Biochemist: How does a small protein grip a sheet face lined with aromatic and aliphatic side chains, with an exposed strand edge on one side and acidic loops at the rim? That is the problem posed by our target, the (S)-ureidoglycine aminohydrolase cupin domain-containing protein from an Acidimicrobiaceae bacterium.

The target sequence is: MDPANVIGEAVEHEYVFHLGAPTWGELVAGVWSCSPCTERIDSQPCDEFCQILEGTVVLTADDGTVHEFGPGDGFVIPVGWAGTWHMPVAVRKTYVILDPAPSTDAA

The starting minibinder, 85 residues long, is: LPRIVAMEVLDIRFVRELSEDEREYEITLRLTDENGESREITVRAEVRGRPGDNGIYEFKIEPLPELDLLTKGFVVRAILAAINQ

In silico complex, binder last:
């Protein structure tokens, strides 16, 4: 989570594992949790598959479309999506980044 | 259980349109374990969302005891590729 995009306060925890395999290409997956918060996404960087384990996620697209997801729900946020993630209660999810960009994080 | 080290999509079948924005797919995968042994599984997925609208896609994938997160991601990626043809 980019702190610059957070509205209010957030406490997050993340366990990331990066599994590249020759036959399926590179996928980035992990588990993410966060205290209640709201996060602005200007443009989703990659297609991301999410499954909610605990809590609630409310996605409000810039065109006004709203989706609400709770435990057991799965969804994909496509690259270029713009909107707001609102977590009214603490949330825990799994995620898979589908076709991640090559790493550009320098030490 | 032996760890899965390779996955291959053998088939993606559009099954039916369930409603205006909801479709059902059946995906057949070959999974290869660390011992070099392969098996085929078939996964069902229901996808809701408007193609080409850059909106949220909702997925329901029938879970299996051995279907891990990366396998689910691989299936989802394959379905998205099929939708965007």

Structural biologist: All the structures and changes in binding here come from computation, not measurement. Initially, the binder's fourth strand pairs with the target's edge, Y57 making a backbone hydrogen bond to target V76 and F59 to target G74. The binder's I56 reaches from a loop into a hydrophobic pocket, and its helix lays L69, L70, F74, V76, R77 and L80 across the sheet. Each trial modifies the best design so far, which we call the template.

Biochemist: Does N54P strengthen or weaken the complex?

Structural biologist: It is predicted to weaken it. The binder's loop residue N54 grazes target P78, V79, G80 and W81, whereas proline grazes only P78 and W81. Binder L70 also loses target L27. Proline may constrain the loop awkwardly, though such faint contacts settle little. The template stays.

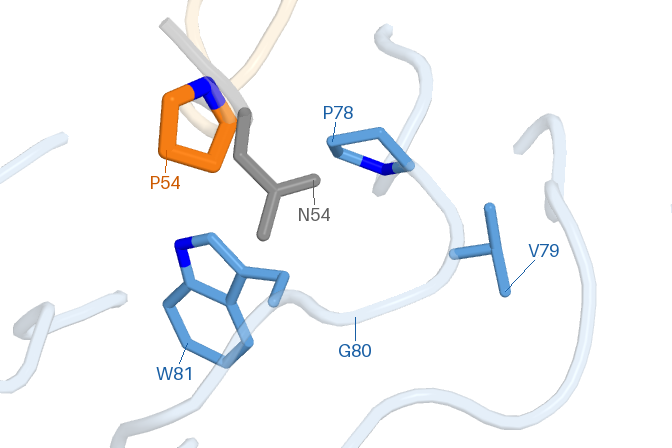
N54P near target P78, V79, G80 and W81, with the old side chain gray, the new one orange and target residues blue. Each close-up shows one of several predicted models, with close polar atoms joined by dashes; a bond that most other predictions lack is treated as absent in the text.

Biochemist: Does L69K hurt or help?

Structural biologist: It hurts badly in the prediction, and is dropped. The helix leucine rests against target A29, T94 and V96; with lysine, the binder cannot be placed reliably. Burying a charge on that largely nonpolar floor is probably too costly.

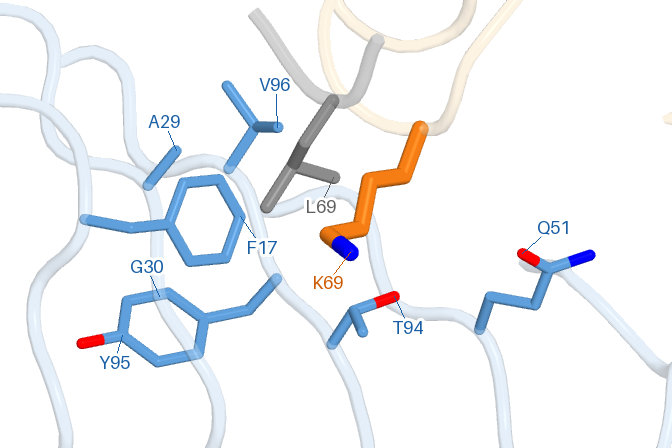
L69K with target F17, A29, G30, Q51, T94, Y95 and V96.

Biochemist: Briefly, V9P and binding?

Structural biologist: Predicted binding improves, so V9P enters the template. Neither valine nor proline at this position in the binder's first strand keeps any contact with the target, so the contacts leave the gain unexplained.

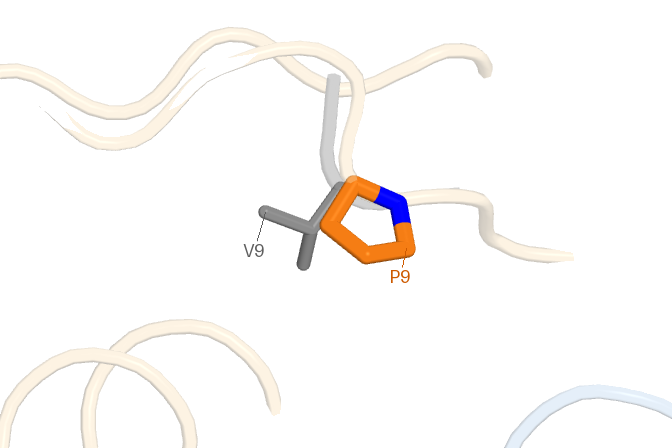
V9P, with no target residue close enough to draw.

Biochemist: Is the complex stronger or weaker with L70F+V76F?

Structural biologist: Much weaker, as modelled, so we keep neither. In the template, binder L70 touches target L19, W24 and A29, but phenylalanine retains only L19. Binder position 76 meets target F49 either way, while binder K72 loses its hydrogen bond to target Q51. The rings may crowd the helix, though neither can be blamed separately.

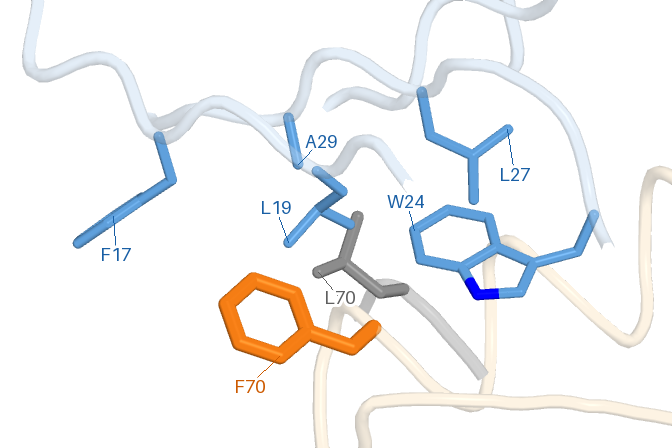
L70F with target F17, L19, W24, L27 and A29.

Biochemist: Tell me whether K72H hurts or helps.

Structural biologist: It is expected to hurt considerably and is set aside. The helix lysine donates a hydrogen bond to target Q51, which histidine merely brushes. A shorter, stiffer side chain apparently cannot deliver its donor to that amide.

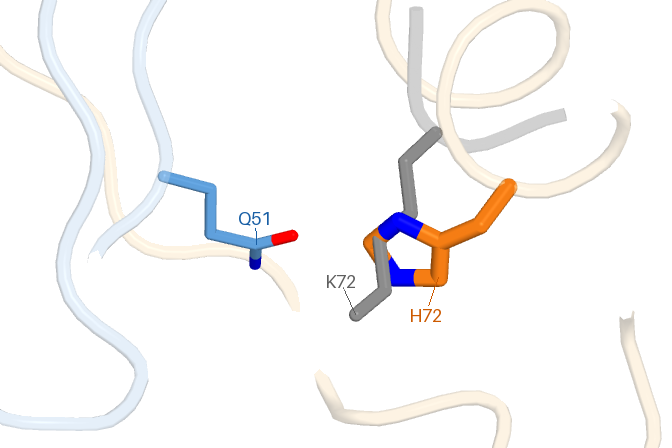
K72H beside target Q51, with the old binder laid onto the new pose.

Biochemist: What does L64D+R77V do to binding?

Structural biologist: It severely impairs predicted binding, leaving no trustworthy pose, and the template stands. Binder L64 is a loop residue without lasting target contact, but R77 hydrogen-bonds to the backbone of target W24 and lies against L27 and L98. Valine lacks both that reach and that donor, a plausible cause, although the new aspartate could contribute.

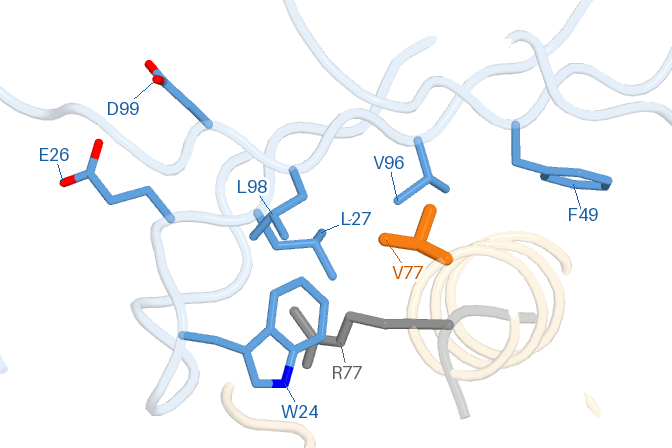
R77V with target W24, E26, L27, F49, V96, L98 and D99.

Biochemist: Does G73P strengthen the complex or weaken it?

Structural biologist: The model has it weakened greatly, so glycine stays. Binder G73 just skims target F49, V96 and L98. Proline presses against them, and binder F74 gains target G25, L27 and L98. However, binder L69 and L70 lose target A29, and K72 loses its bond to target Q51. I infer that the helix is displaced, and proline also removes a helical backbone donor.

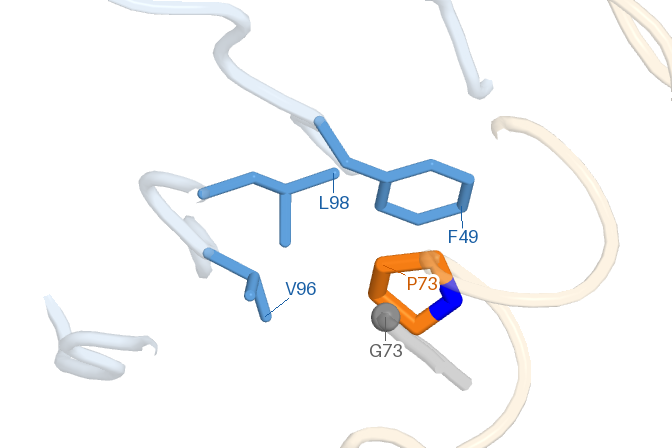
G73P facing target F49, V96 and L98.

Biochemist: Is G73A+V76I a help or a hindrance?

Structural biologist: A major hindrance, by prediction, and we discard both. Alanine makes firm contact with target V96, isoleucine keeps valine's contact with target F49, and binder L70 loses target A29. Even small additions may lift the helix, but this pair doesn't show which one matters.

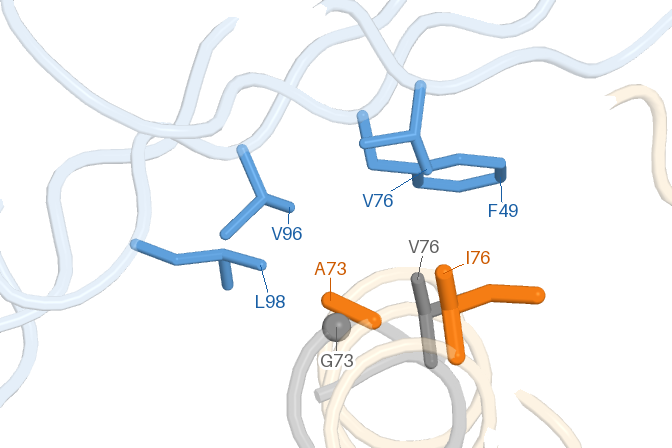
G73A+V76I with target F49, V76, V96 and L98.

Biochemist: And binding with I56K+E58H+L69F+L70A?

Structural biologist: Computed binding is heavily impaired, with no dependable placement, so none is kept. Binder I56 occupies the pocket formed by target L59, H67, F69, F75, I77 and W81, and E58 leans on target F69. Binder L69 covers target F17, A29, T94 and V96, and L70 adjoins it. Charging the pocket residue while resizing both leucines probably disturbs both patches, but the individual costs are unknown.

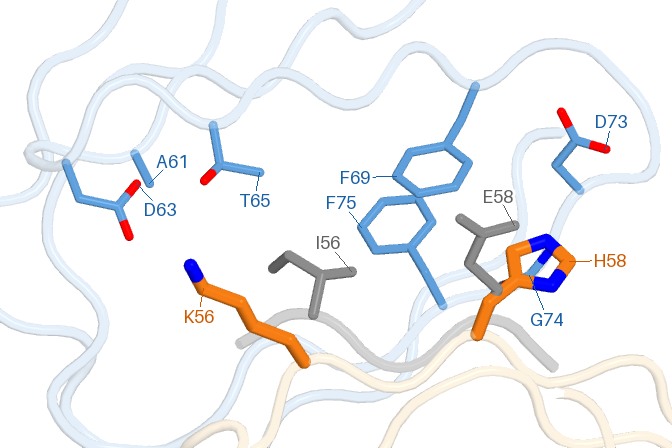
I56K+E58H laid onto the earlier pose, with target A61, D63, T65, F69, D73, G74 and F75.

Biochemist: Does F74M+R77K make the complex stronger or weaker?

Structural biologist: Stronger, in the prediction, and both swaps join the template. Methionine preserves phenylalanine's contact with target W24. Lysine keeps arginine's hydrogen bond to the W24 backbone and trades contacts with target L27 and L98 for a salt bridge to target D99. Arginine makes that bridge in the starting design but not after V9P. Recovering it may help, though methionine could equally deserve credit.

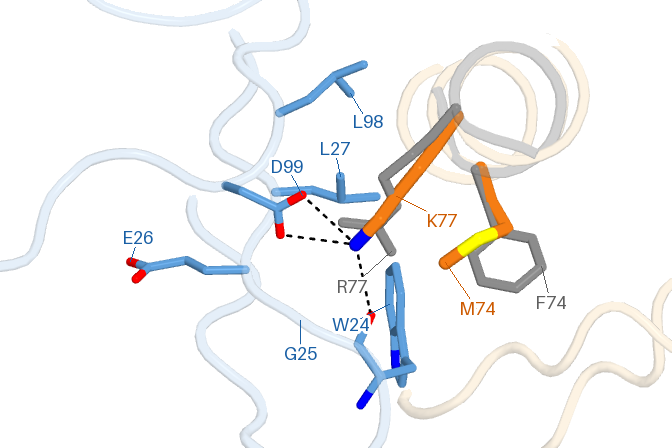
F74M+R77K with target W24, G25, E26, L27, L98 and D99.

Biochemist: Does I56T help or hurt?

Structural biologist: It hurts sharply in the model, which finds no convincing pose, so isoleucine remains. Threonine is similarly branched, but it is smaller and brings a hydroxyl among target L59, F75, I77 and W81. This lone swap suggests that the pocket needs nonpolar bulk.

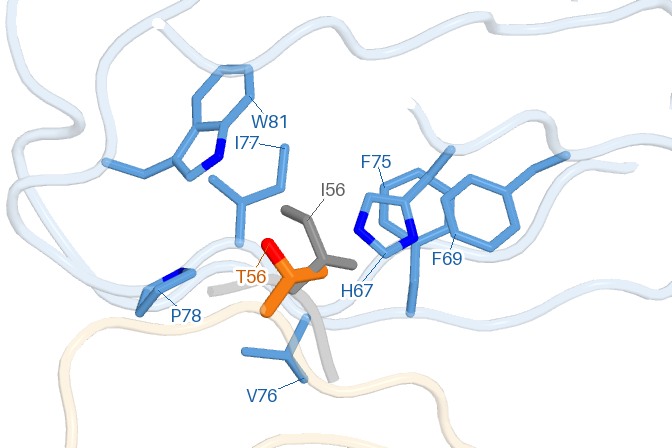
I56T laid onto the earlier pose, with target H67, F69, F75, V76, I77, P78 and W81.

Biochemist: G73Y and binding?

Structural biologist: Greatly impaired, as predicted; the template is unchanged. Glycine here skims target L27, V96 and L98, while tyrosine lies against L27, F49 and V96, and binder K72 settles against target F49 and Q51. But binder I61 loses target F49, and K77 loses its bonds to target W24 and D99. As with proline, new local contacts seem to come at the expense of the helix's seating.

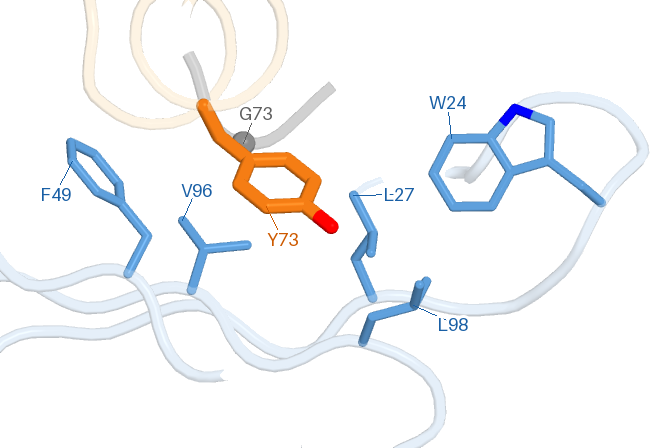
G73Y among target W24, L27, F49, V96 and L98.

Biochemist: Would I4V+L70Y+M74R+K77H strengthen or weaken the complex?

Structural biologist: It is predicted to weaken it drastically, leaving the binder's position uncertain, so all are dropped. In the template, binder I4 grazes target L19, L70 contacts target L19, L27 and A29, M74 meets target W24, and K77 bonds to target W24 and D99. The swaps add polarity beside a greasy patch and shorten the cation's reach. Either might matter, but they can't be separated here.

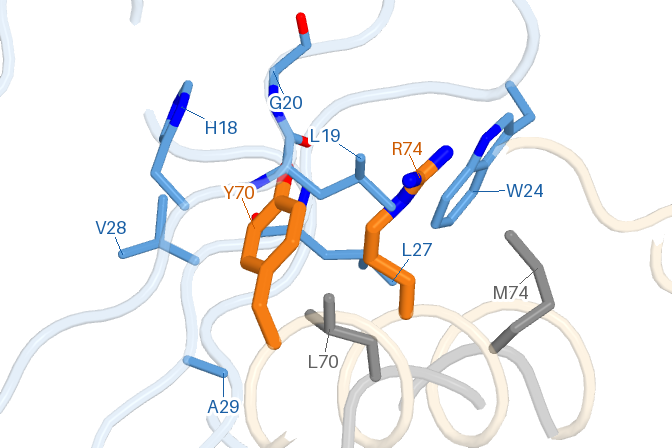
L70Y+M74R laid onto the earlier pose, with target H18, L19, G20, W24, L27, V28 and A29.

Biochemist: Say whether L80I hurts or helps.

Structural biologist: It hurts the computed binding a great deal, so leucine stays. Both isomers touch target V76, and the contacts don't account for the loss. Isoleucine's branching next to the backbone may suit this helical position less well.

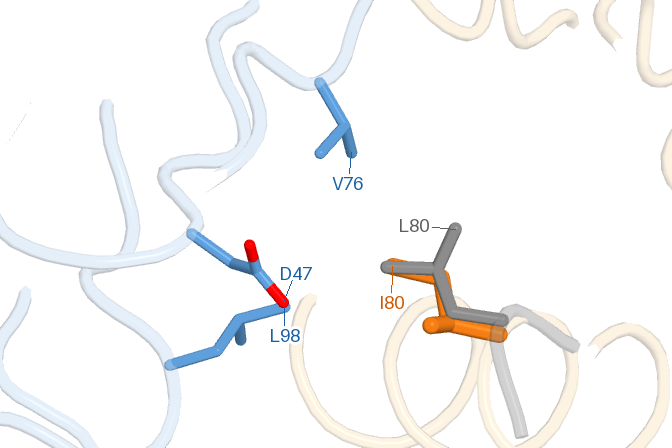
L80I with target D47, V76 and L98.

Biochemist: What about binding with L69I+G73T?

Structural biologist: It is modelled as badly impaired, with no credible pose, and neither is retained. Binder L69 sits against target A29, T94 and V96, and G73 lies close to V96 too. Threonine would fit the pattern of crowding at position 73, though isoleucine's different shape may also cost something.

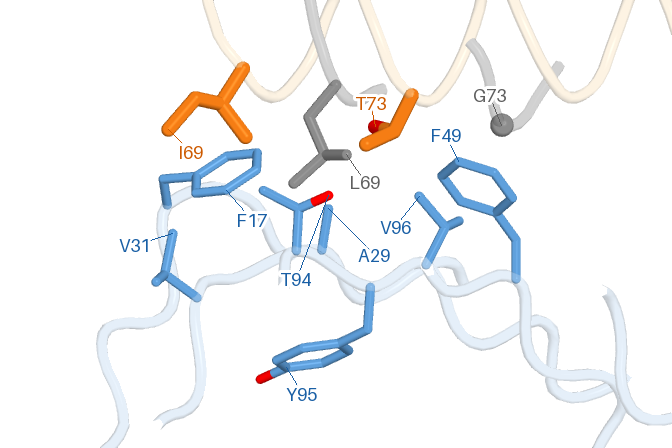
L69I+G73T with target F17, A29, V31, F49, T94, Y95 and V96.

Biochemist: Does F59Y leave the complex stronger or weaker?

Structural biologist: Far weaker by prediction, so we keep phenylalanine. Both rings touch target V76, but the backbone hydrogen bond moves from target G74 to target V76, and binder L80 loses that valine. The added hydroxyl seems to shift the strand pairing.

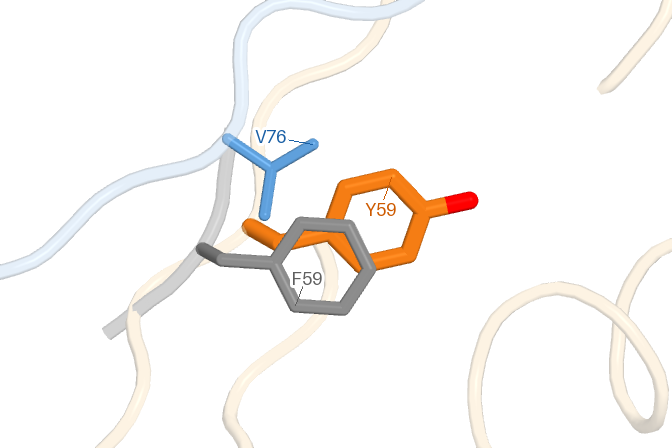
F59Y beside target V76, with the old binder laid onto the new pose.

Biochemist: Help or harm from I56N+V76A?

Structural biologist: Serious predicted harm, with no reliable docking, and the template holds. Asparagine puts a polar amide where isoleucine fills the target's pocket, and alanine shortens the side chain resting on target F49. The first echoes I56T, but the second's share is unknown.

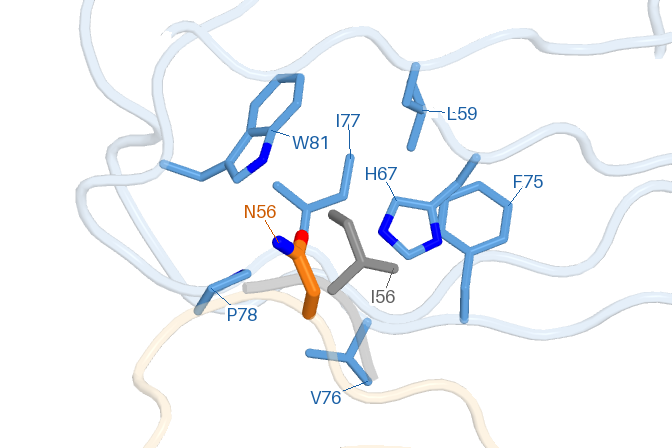
I56N laid onto the earlier pose, with target L59, H67, F75, V76, I77, P78 and W81.

Biochemist: Briefly, M7R+D53P+L64M+N84R and binding?

Structural biologist: Predicted binding improves, and this becomes the template. In the binder's first strand, M7 touches target W24, whereas R7 lies against target L19 and makes a backbone hydrogen bond with W24. In the helix, N84 has no lasting partner, but R84 forms a salt bridge with target D47, which binder L80 now touches too. P53 grazes target G80 and W81, a contact D53 lacks, while position 64 stays clear of the target. Binder L70 loses target A29. The arginines offer an appealing explanation, but no swap is isolated.

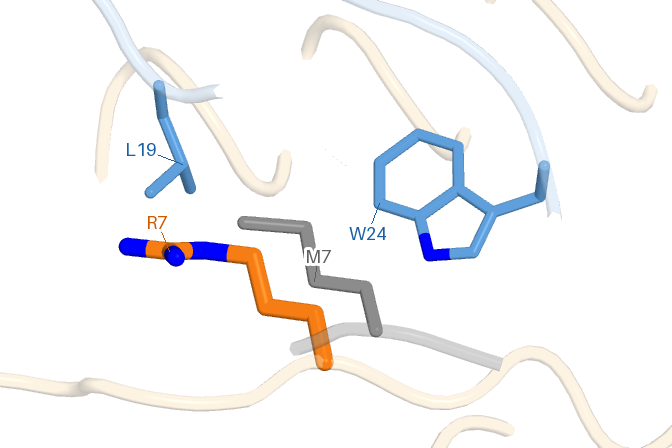
M7R with target L19 and W24.

Biochemist: Which design is best overall?

Structural biologist: That last one, carrying M7R+V9P+D53P+L64M+F74M+R77K+N84R. It is predicted to bind far better than the start, with a confidently modelled interface.

Its sequence is: LPRIVAREPLDIRFVRELSEDEREYEITLRLTDENGESREITVRAEVRGRPGPNGIYEFKIEPMPELDLLTKGMVVKAILAAIRQ

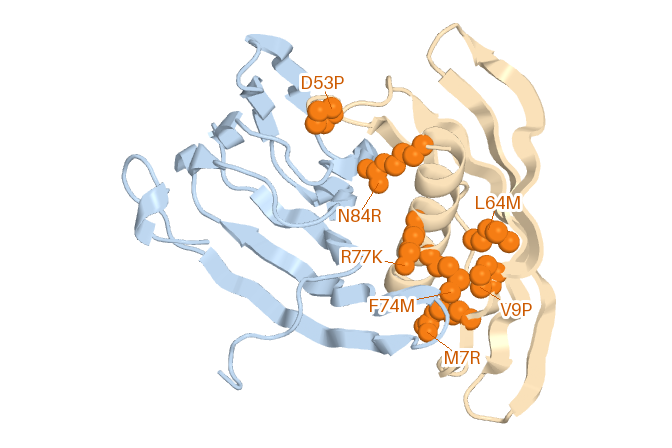
The final complex, with the target pale blue, the binder pale orange and side chains that differ from the start as orange spheres.

Biochemist: So what does this target want from a binder?

Structural biologist: The predictions favor a paired strand beside a close-fitting hydrophobic helix. On the binder, keep nonpolar I56 in the pocket around target F75 and W81, with Y57 and F59 pairing to the strand edge. Keep leucines at 69, 70 and 80, valine at 76 and glycine at 73, with methionine at 74 against target W24. The evidence for 70, 74 and 76 comes only from combined swaps.

Around that core, they favor long cationic side chains: binder K72 reaching target Q51, K77 reaching target W24 and D99, and, more tentatively, R7 by target W24 and R84 by target D47. Proline is favored at binder position 9, for unclear reasons, but not at 54. Avoid polar residues at 56, charge at 69, bulk at 73 and short side chains at 72 or 77, and treat even look-alike swaps such as F59Y and L80I with caution.